# Substitutions in a nanobody against ribosomal protein bL12

The target is large ribosomal subunit protein bL12 from Candidatus Hepatoplasma crinochetorum.

Target sequence: MAINIENFIKDLEEMKVADLNKLIKAIEEKFNVSAALQVSAQGQMGDGAENAEKTVVLKSPGENKLAVIKLVRDLLGLGLMEAKKFVDNGGNIKENISADEAEKVAAQFKEIGADVEIK

Starting nanobody, numbered sequentially along the chain: QVQLVESGGGSVQPGESLRLSCQASGRSSSLDAMAWYRQAPGKQRELVARIVNSSFTLYGDSAWGRFTISRDNTRNTVYLQMTSLNVEDTAVYYCNGRRSSSYPGSGSAEYWGRGTQVTVSS

The two are predicted to dock like this:
Amino acid sequence: MAINIENFIKDLEEMKVADLNKLIKAIEEKFNVSAALQVSAQGQMGDGAENAEKTVVLKSPGENKLAVIKLVRDLLGLGLMEAKKFVDNGGNIKENISADEAEKVAAQFKEIGADVEIK
Amino acid sequence: QVQLVESGGGSVQPGESLRLSCQASGRSSSLDAMAWYRQAPGKQRELVARIVNSSFTLYGDSAWGRFTISRDNTRNTVYLQMTSLNVEDTAVYYCNGRRSSSYPGSGSAEYWGRGTQVTVSS
């Protein structure tokens, strides 16, 4: 049985927004493992072809350590003392994120003077 | 959503080692922090170890350098390697996972397992 793509798209266009949302969720649930593969393919960004596996690393908090601690608390949901220890040690702020997300996270830290690296 | 299931608990003698595992299902790779807590009879639940992403670990005082938290490459499993166990380590050990919340409308991004019993007795 061959699927007629033009007719399938037409049927999708006639669906109500609520019904379309239910269909999307059902597909995501059925293809839970396959959705991860599709996300990797969708992450194409020029020569990168990176599968959304960027990591943002805190190298140094710089001179505004308190602001960096607050940002780490907000992003990672850590307690104050945990965030302070993380900032003192350095480490991975976010892992397995897209290049676009990595740039946005890194920009937040750079804006307040922190030294971060995207790997 | 995310379910956490602990395993590896059991009964051991003082001085022995035990490795706990916490298997996560669902969107567990997005959990930014994973932790082990424990609760002994008549005591409050206390942090044993936390791992932030895959690079930063924090240990509670009760671990005394005897416990090691780690996370596998898929981020779906977190381990607690316990060595030199003593009777004071007897407790229910719980796996905890947190997803960072950059979304202000969501109140909850914390998940708990049902716990696994560790008993250290001679």
């Amino acid at each position: 049985m061959a699927i007629n793509i033009e007719n399938f798209i037409k049927d999708l266009e006639e669906m109500k927004v609520a019904d379309l949302n239910k269909l999307i969720k059902a597909i995501e649930e059925k293809f839970n493992v396959s959705a991860a593969l599709q996300v990797s393919a969708q992450g194409q960004m020029g020569d990168g072809a990176e599968n959304a596996e960027k990591t943002v690393v805190l190298k140094s908090p710089g001179e505004n350590k308190l602001a960096v601690i607050k940002l780490v608390r907000d992003l990672l949901g850590l307690g104050l003392m945990e965030a302070k220890k993380f900032v003192d040690n350095g480490g991975n702020i976010k892992e397995n994120i897209s290049a676009d997300e990595a740039e946005k996270v890194a920009a937040q830290f750079k804006e307040i003077g922190a030294d971060v690296e995207i790997k | 959503q995310v379910q956490l299931v602990e395993s590896g608990g059991g009964s051991v003698q003082p001085g022995e080692s035990l490795r706990l595992s916490c298997q996560a299902s669902g969107r567990s790779s997005s959990l930014d922090a994973m932790a082990w807590y424990r609760q002994a009879p008549g005591k409050q639940r206390e942090l044993v170890a936390r791992i932030v992403n895959s690079s930063f670990t924090l240990y509670g005082d009760s671990a005394w350098g005897r416990f090691t938290i780690s996370r596998d490459n898929t981020r779906n499993t977190v381990y607690l390697q316990m060595t030199s166990l003593n009777v004071e380590d007897t407790a229910v050990y719980y796996c905890n996972g947190r997803r960072s919340s950059s979304y202000p409308g969501s109140g909850s991004a914390e998940y708990w397992g049902r716990g696994t019993q560790v008993t250290v007795s001679s």

All structures and effects on binding described here are computed predictions, not measurements.

## A33V

Is A33V predicted to be good or bad for binding? Good. In the binder's CDR1, Ala33 has no steady contact, whereas valine just reaches the target's Leu76 and Leu78. The larger nonpolar side chain probably suits this leucine patch. CDR3 also adjusts, losing a hydrogen bond from Ser100 but gaining backbone bonds to the target's Asp74 and Leu75. This candidate becomes the running best.

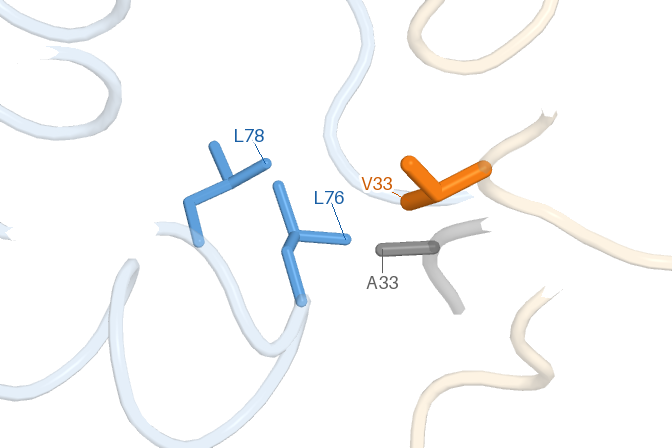
A33V beside the target's Leu76 and Leu78, with the old side chain gray, the new one orange and target residues blue. The close-ups each come from a single predicted structure, whose polar contacts are dashed; the text counts only contacts that most of the models share.

## R99A

How does R99A alter the way the binder recognises the target? Predicted recognition is essentially unchanged. Neither arginine nor alanine at this CDR3 position holds a steady contact, so the charge seems dispensable. A salt bridge between framework Arg75 and the target's Glu95 appears without evident benefit. Arg99 stays.

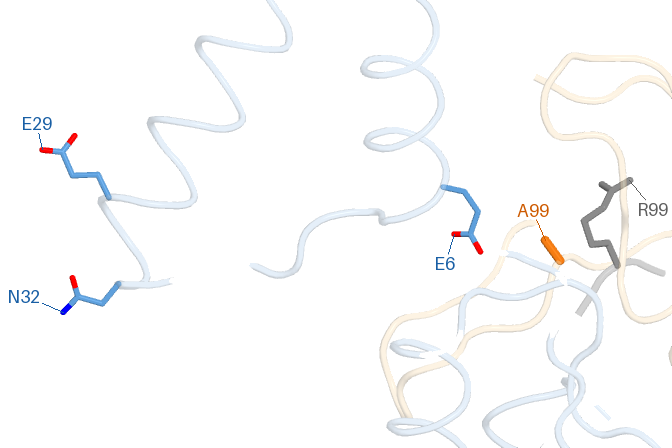
R99A with the target's Glu6, Glu29 and Asn32.

## S102V

Does S102V weaken or strengthen the binder's grip? Neither, in the prediction. Ser102 in CDR3 touches and hydrogen-bonds to the target's Glu101. Valine rests against the target's Val105 instead, keeping the backbone bond to Gln108, while neighbouring loop contacts reshuffle. The nonpolar gain may simply offset the polar loss, and the substitution is set aside.

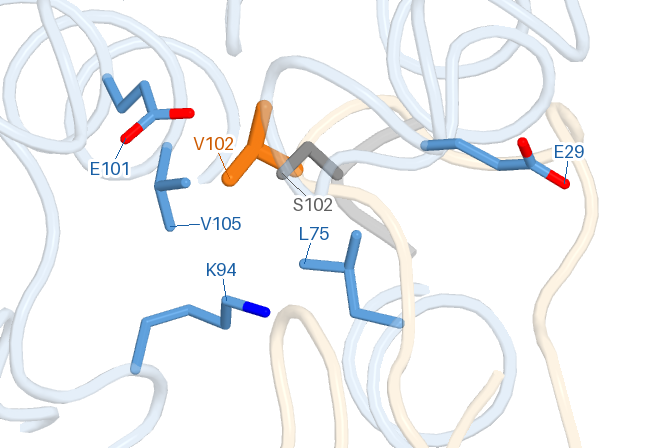
S102V among the target's Leu75, Lys94, Glu101 and Val105.

## S100N

Would S100N be a step backward? No, the prediction is more like standing still. Ser100 in CDR3 lies against the target's Leu76 and hydrogen-bonds to Lys94. Asparagine adds bonds to the target backbone at Leu75 and Leu76, but the pose moves and the binder's Arg98, Ser101 and Gly105 lose contacts. These changes plausibly cancel, and Ser100 remains.

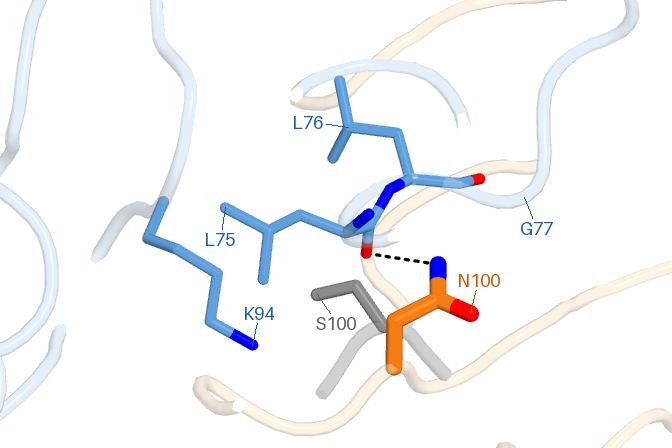
S100N beside the target's Leu75, Leu76, Gly77 and Lys94.

## R99N

If R99N were adopted, would it be worth keeping? Not especially; predicted binding barely changes. Asparagine, like arginine, finds no lasting partner from this CDR3 position, and the salt bridge from binder Arg75 to target Glu95 again appears. Together with the alanine result, this suggests that side chain 99 contributes little. The running best stands.

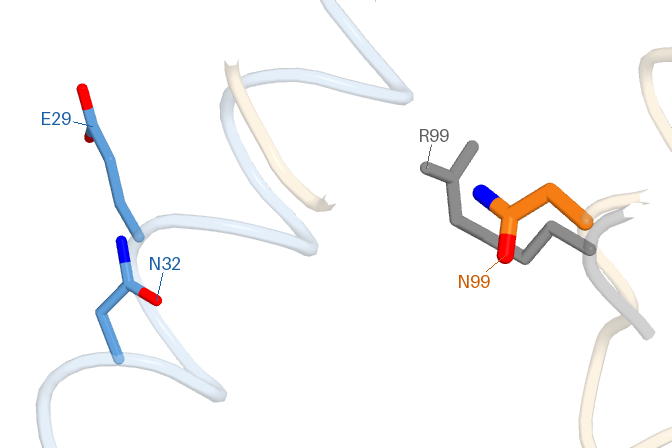
R99N with the target's Glu29 and Asn32.

## S28T

How would S28T change the binder's engagement with the target? It leaves modelled engagement about the same. Neither serine nor threonine at this CDR1 position makes steady contact, so the added methyl group apparently has nothing to meet. Ser28 is retained.

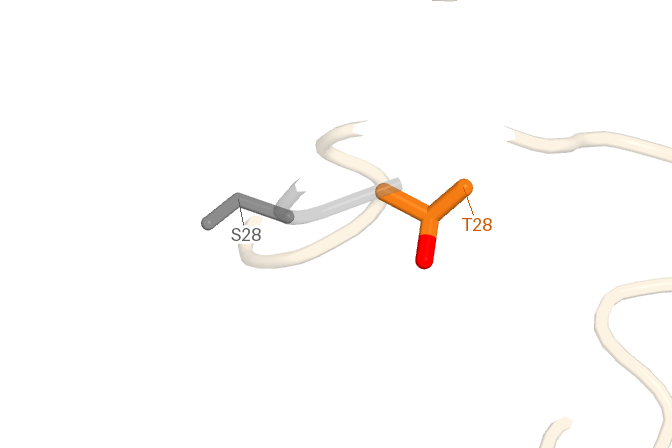
S28T, with the old binder laid onto the new pose and no target residue close enough to draw.

## V52F

Is V52F expected to help or harm binding? It does great harm. Val52 in CDR2 nestles against the target's Leu78 and Phe86, but with phenylalanine the binder has no reliably predicted placement. The ring is nonpolar too, so the likely trouble is excess bulk in a snug site. Val52 stays.

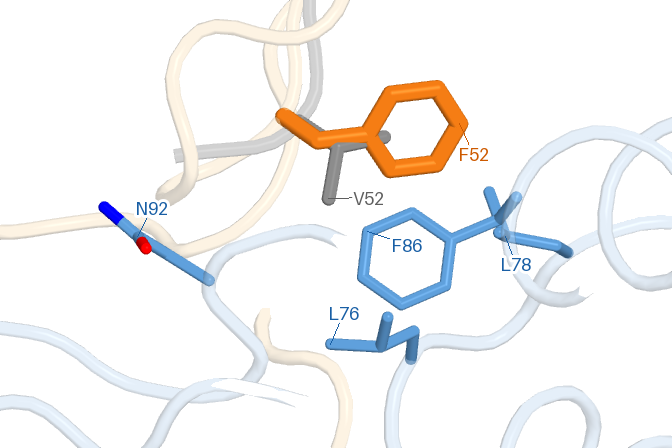
V52F laid onto the earlier design's pose, with the target's Leu76, Leu78, Phe86 and Asn92.

## Y103W

What does Y103W do to recognition of the target? Predicted recognition hardly changes. Tyr103 in CDR3 only grazes the target's Leu75 and Lys104, and tryptophan does likewise despite a shift in pose. A larger ring presumably adds little when so loosely engaged. It is not carried forward.

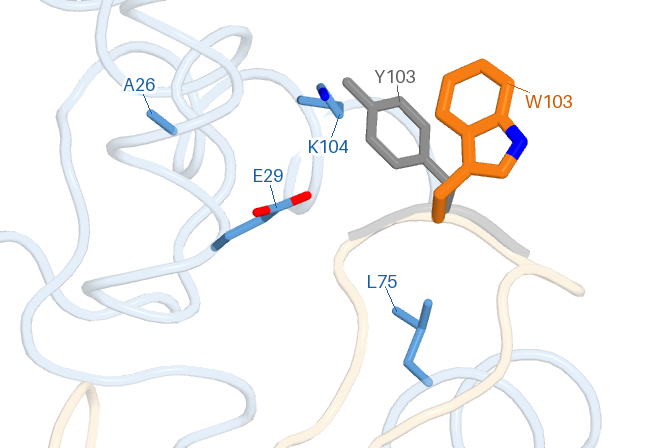
Y103W with the target's Ala26, Glu29, Leu75 and Lys104.

## N53L

Would N53L loosen or tighten the binder's hold? Neither, as modelled. Asn53 in CDR2 hydrogen-bonds to the target backbone at Asn92 and Ile93. Leucine cannot make those bonds but lies along the target strand from Asn92 to Glu95, while the salt bridge from binder Asp32 to target Lys94 disappears. Broader packing may compensate for the polar losses. Asn53 is kept.

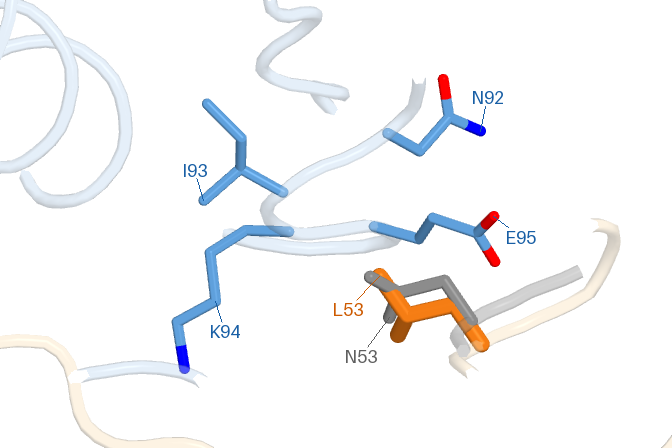
N53L beside the target's Asn92, Ile93, Lys94 and Glu95.

## S54R

Would S54R set the binder back? No, predicted binding holds level. Ser54 in CDR2 hydrogen-bonds to the target's Glu95 through both backbone and side chain. Arginine substitutes a salt bridge, the pose shifts, and framework Arg75 also pairs with that glutamate. Charge pairing seems to serve no better here than hydrogen bonding, and Ser54 remains.

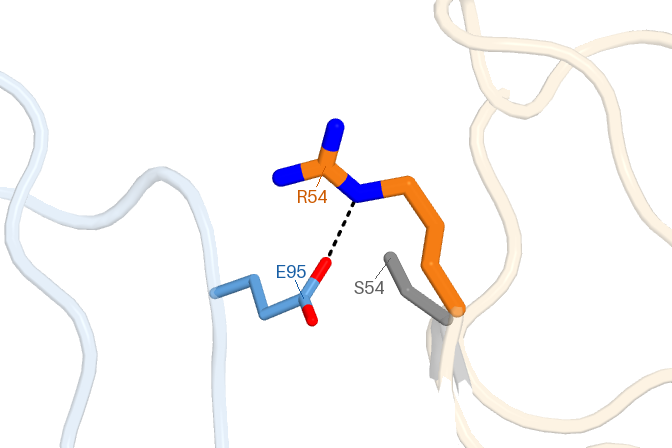
S54R and the target's Glu95, with the old binder laid onto the new pose.

## F56Y

Would F56Y be worth keeping for binding purposes? No, predicted binding declines. Phenylalanine and tyrosine at this CDR2 position both sit against the target's Lys85, Phe86 and Asn89, so the contacts do not explain the drop. One possibility is that the added hydroxyl is partly buried without a hydrogen-bond partner. Phe56 stays.

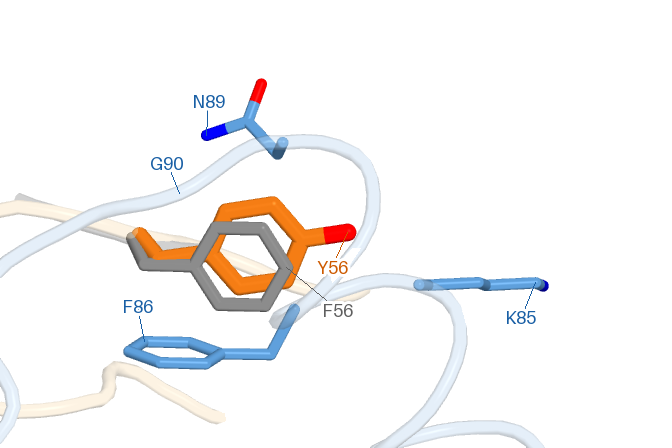
F56Y beside the target's Lys85, Phe86, Asn89 and Gly90.

## Y103I

How would Y103I affect engagement with the target? Computed engagement is much the same. Isoleucine keeps tyrosine's faint contact with the target's Leu75 but loses Lys104, and the pose shifts as the binder's Pro104 settles against Leu75. With tryptophan also neutral, this CDR3 position seems tolerant of varied large side chains. The running best is unchanged.

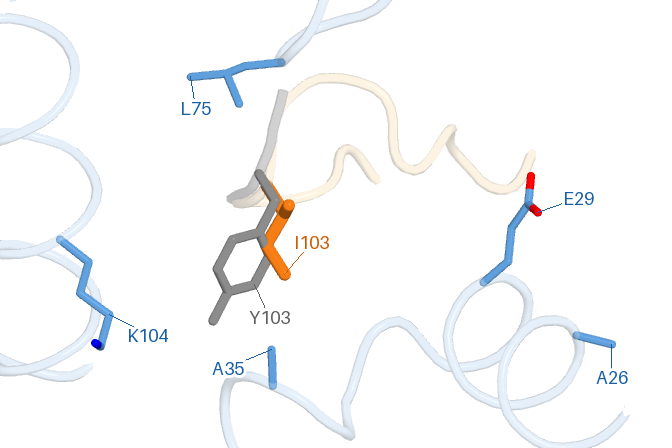
Y103I with the target's Glu29, Leu75 and Lys104.

## S101G

Is S101G good or bad for predicted binding? Good. Ser101 in CDR3 makes a backbone-to-backbone hydrogen bond with the target's Leu75, whereas glycine only brushes Leu75 and Lys94. The pose shifts: binder Ser100 takes up a bond to the Leu75 backbone, and binder Tyr103 and Pro104 meet the target's Gln108 and Asp74, respectively. Some Ser100 and Gly105 contacts are lost, but glycine's backbone freedom may let the loop sit better overall. Gly101 joins Val33 in the running best.

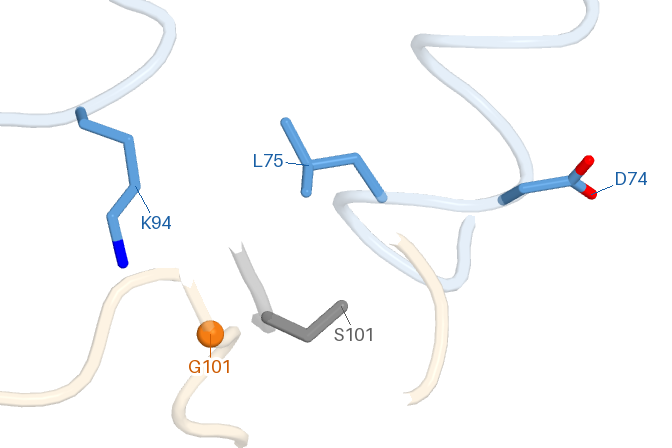
S101G beside the target's Asp74, Leu75 and Lys94.

## S102L

How does S102L alter recognition of the target? Predicted recognition improves. Leucine gives up serine's hydrogen bond to the target's Glu101 but still touches that residue, reaches Val105 and keeps the backbone bond to Gln108. Binder Ser55 and Ser100 also gain contacts. Leucine may span this helix surface better than the shorter valine, although valine was tried before Gly101 was present. Leu102 enters the running best.

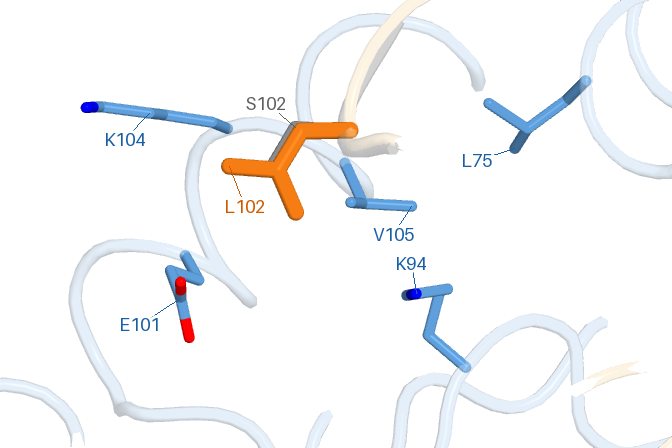
S102L among the target's Lys94, Glu101, Lys104 and Val105, with the old binder laid onto the new pose.

## V33P

Does V33P weaken or strengthen the grip on the target? It greatly weakens the predicted grip. Proline touches the target's Leu76 just as valine now does, but binder Asp32 loses its packing and salt bridge with target Lys94, and binder Arg98 loses its bond to the Leu76 backbone. Proline's rigid ring and missing backbone NH probably disturb the end of CDR1. Val33 remains.

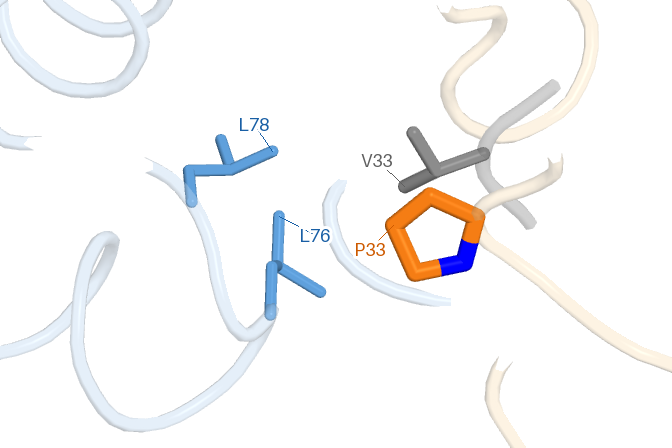
V33P beside the target's Leu76 and Leu78.

## L102F

Would L102F be a step backward? Yes, predicted binding worsens. Phenylalanine keeps leucine's contacts and also reaches the target's Lys94 and Ile97, yet binder Arg98 lets go of the target's Leu76 and Gly77. The ring may be large enough to displace another part of CDR3, costing more than its extra packing earns. Leu102 stays.

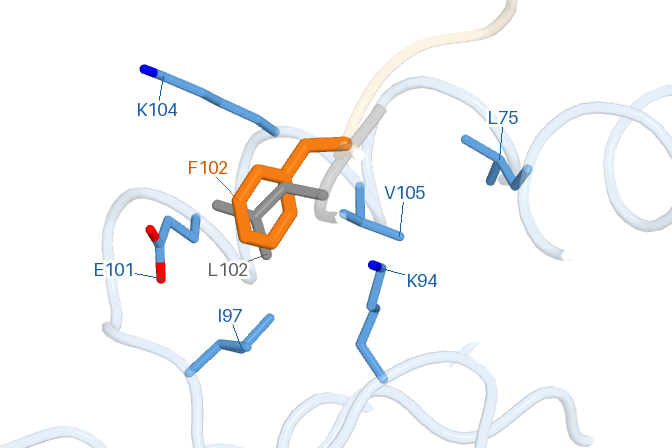
L102F among the target's Lys94, Ile97, Glu101 and Val105.

## L58Y

If L58Y were adopted, would binding benefit? Not especially; the prediction scarcely moves. Leucine and tyrosine at this CDR2 position both lie against the target's Glu82 and Lys85, with small gains and losses elsewhere. These long, charged side chains can probably accommodate either shape. Leu58 is retained.

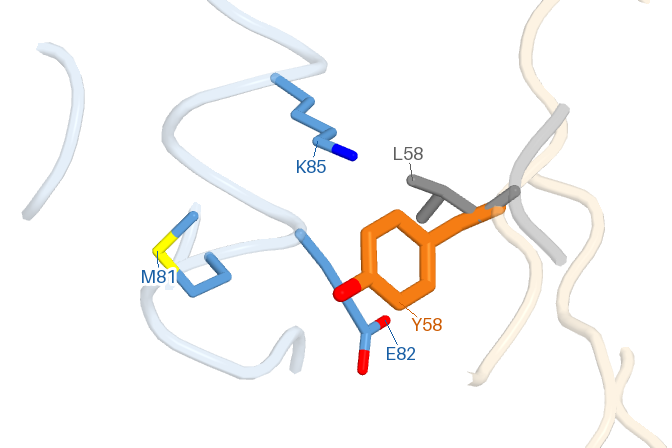
L58Y beside the target's Met81, Glu82 and Lys85.

## V52E

How would V52E change the binder's engagement with the target? It sharply weakens predicted engagement. Valine's contact with the target's Leu78 and Phe86 gives way to a complex that cannot be modelled with confidence. Placing a charge against these nonpolar residues is probably costly, and the phenylalanine result suggests that size matters too. Val52 stays.

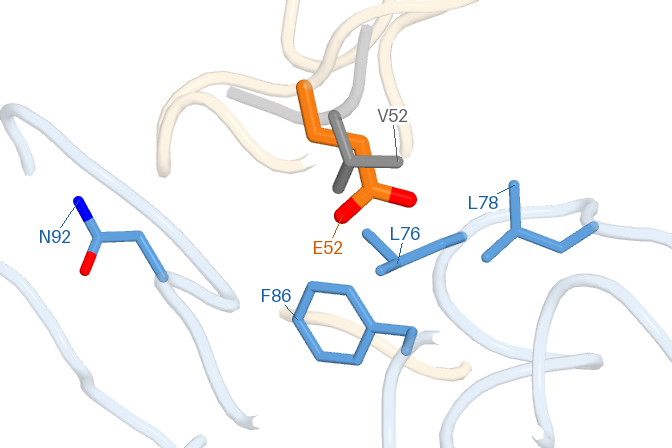
V52E laid onto the earlier design's pose, with the target's Leu76, Leu78, Phe86 and Asn92.

## The overall best design

The best design carries A33V, S101G and S102L. Its predicted binding is far better than that of the starting nanobody, and its interface is modelled with confidence.

Final sequence: QVQLVESGGGSVQPGESLRLSCQASGRSSSLDVMAWYRQAPGKQRELVARIVNSSFTLYGDSAWGRFTISRDNTRNTVYLQMTSLNVEDTAVYYCNGRRSGLYPGSGSAEYWGRGTQVTVSS

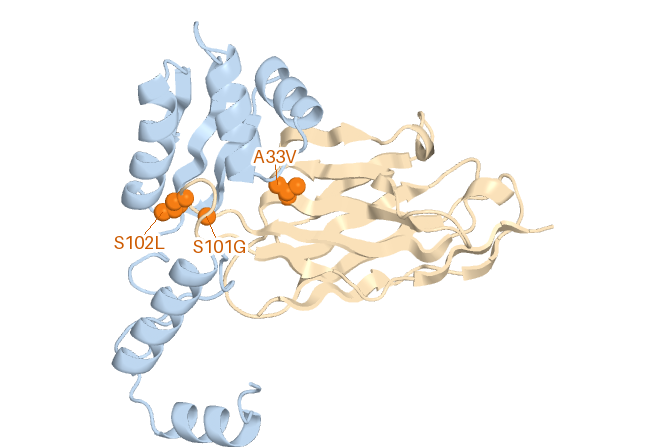
The whole final complex, with the target pale blue, the binder pale orange and the side chains that differ from the start as orange spheres.

## What this target wants from a binder

The predictions favor compact nonpolar side chains against the target's Leu76, Leu78 and Phe86, supplied by binder Val33 and Val52. Binder Phe56 extends this contact to the target's Lys85 and Asn89, and does better without a hydroxyl.

Polar contacts surround that patch. Binder Asp32 pairs with target Lys94, and binder Arg50 with target Glu82, though neither was substituted directly. Binder residues 53 to 55 hydrogen-bond along the target strand from Asn92 to Glu95, while binder Arg98 and Ser100 hold the target backbone at Leu76 and Leu75.

In CDR3, the predictions favor a flexible glycine at 101 and a medium-sized aliphatic side chain, leucine, at 102, facing the target's Glu101 and Val105. The substitutions tried at binder positions 28, 53, 54, 58, 99, 100 and 103 make little predicted difference.

The computed results argue most strongly against a bulky ring or negative charge at 52 and proline at 33, and also against tyrosine at 56 and phenylalanine at 102. Added contacts appear worthwhile only when the rest of the interface can stay well seated.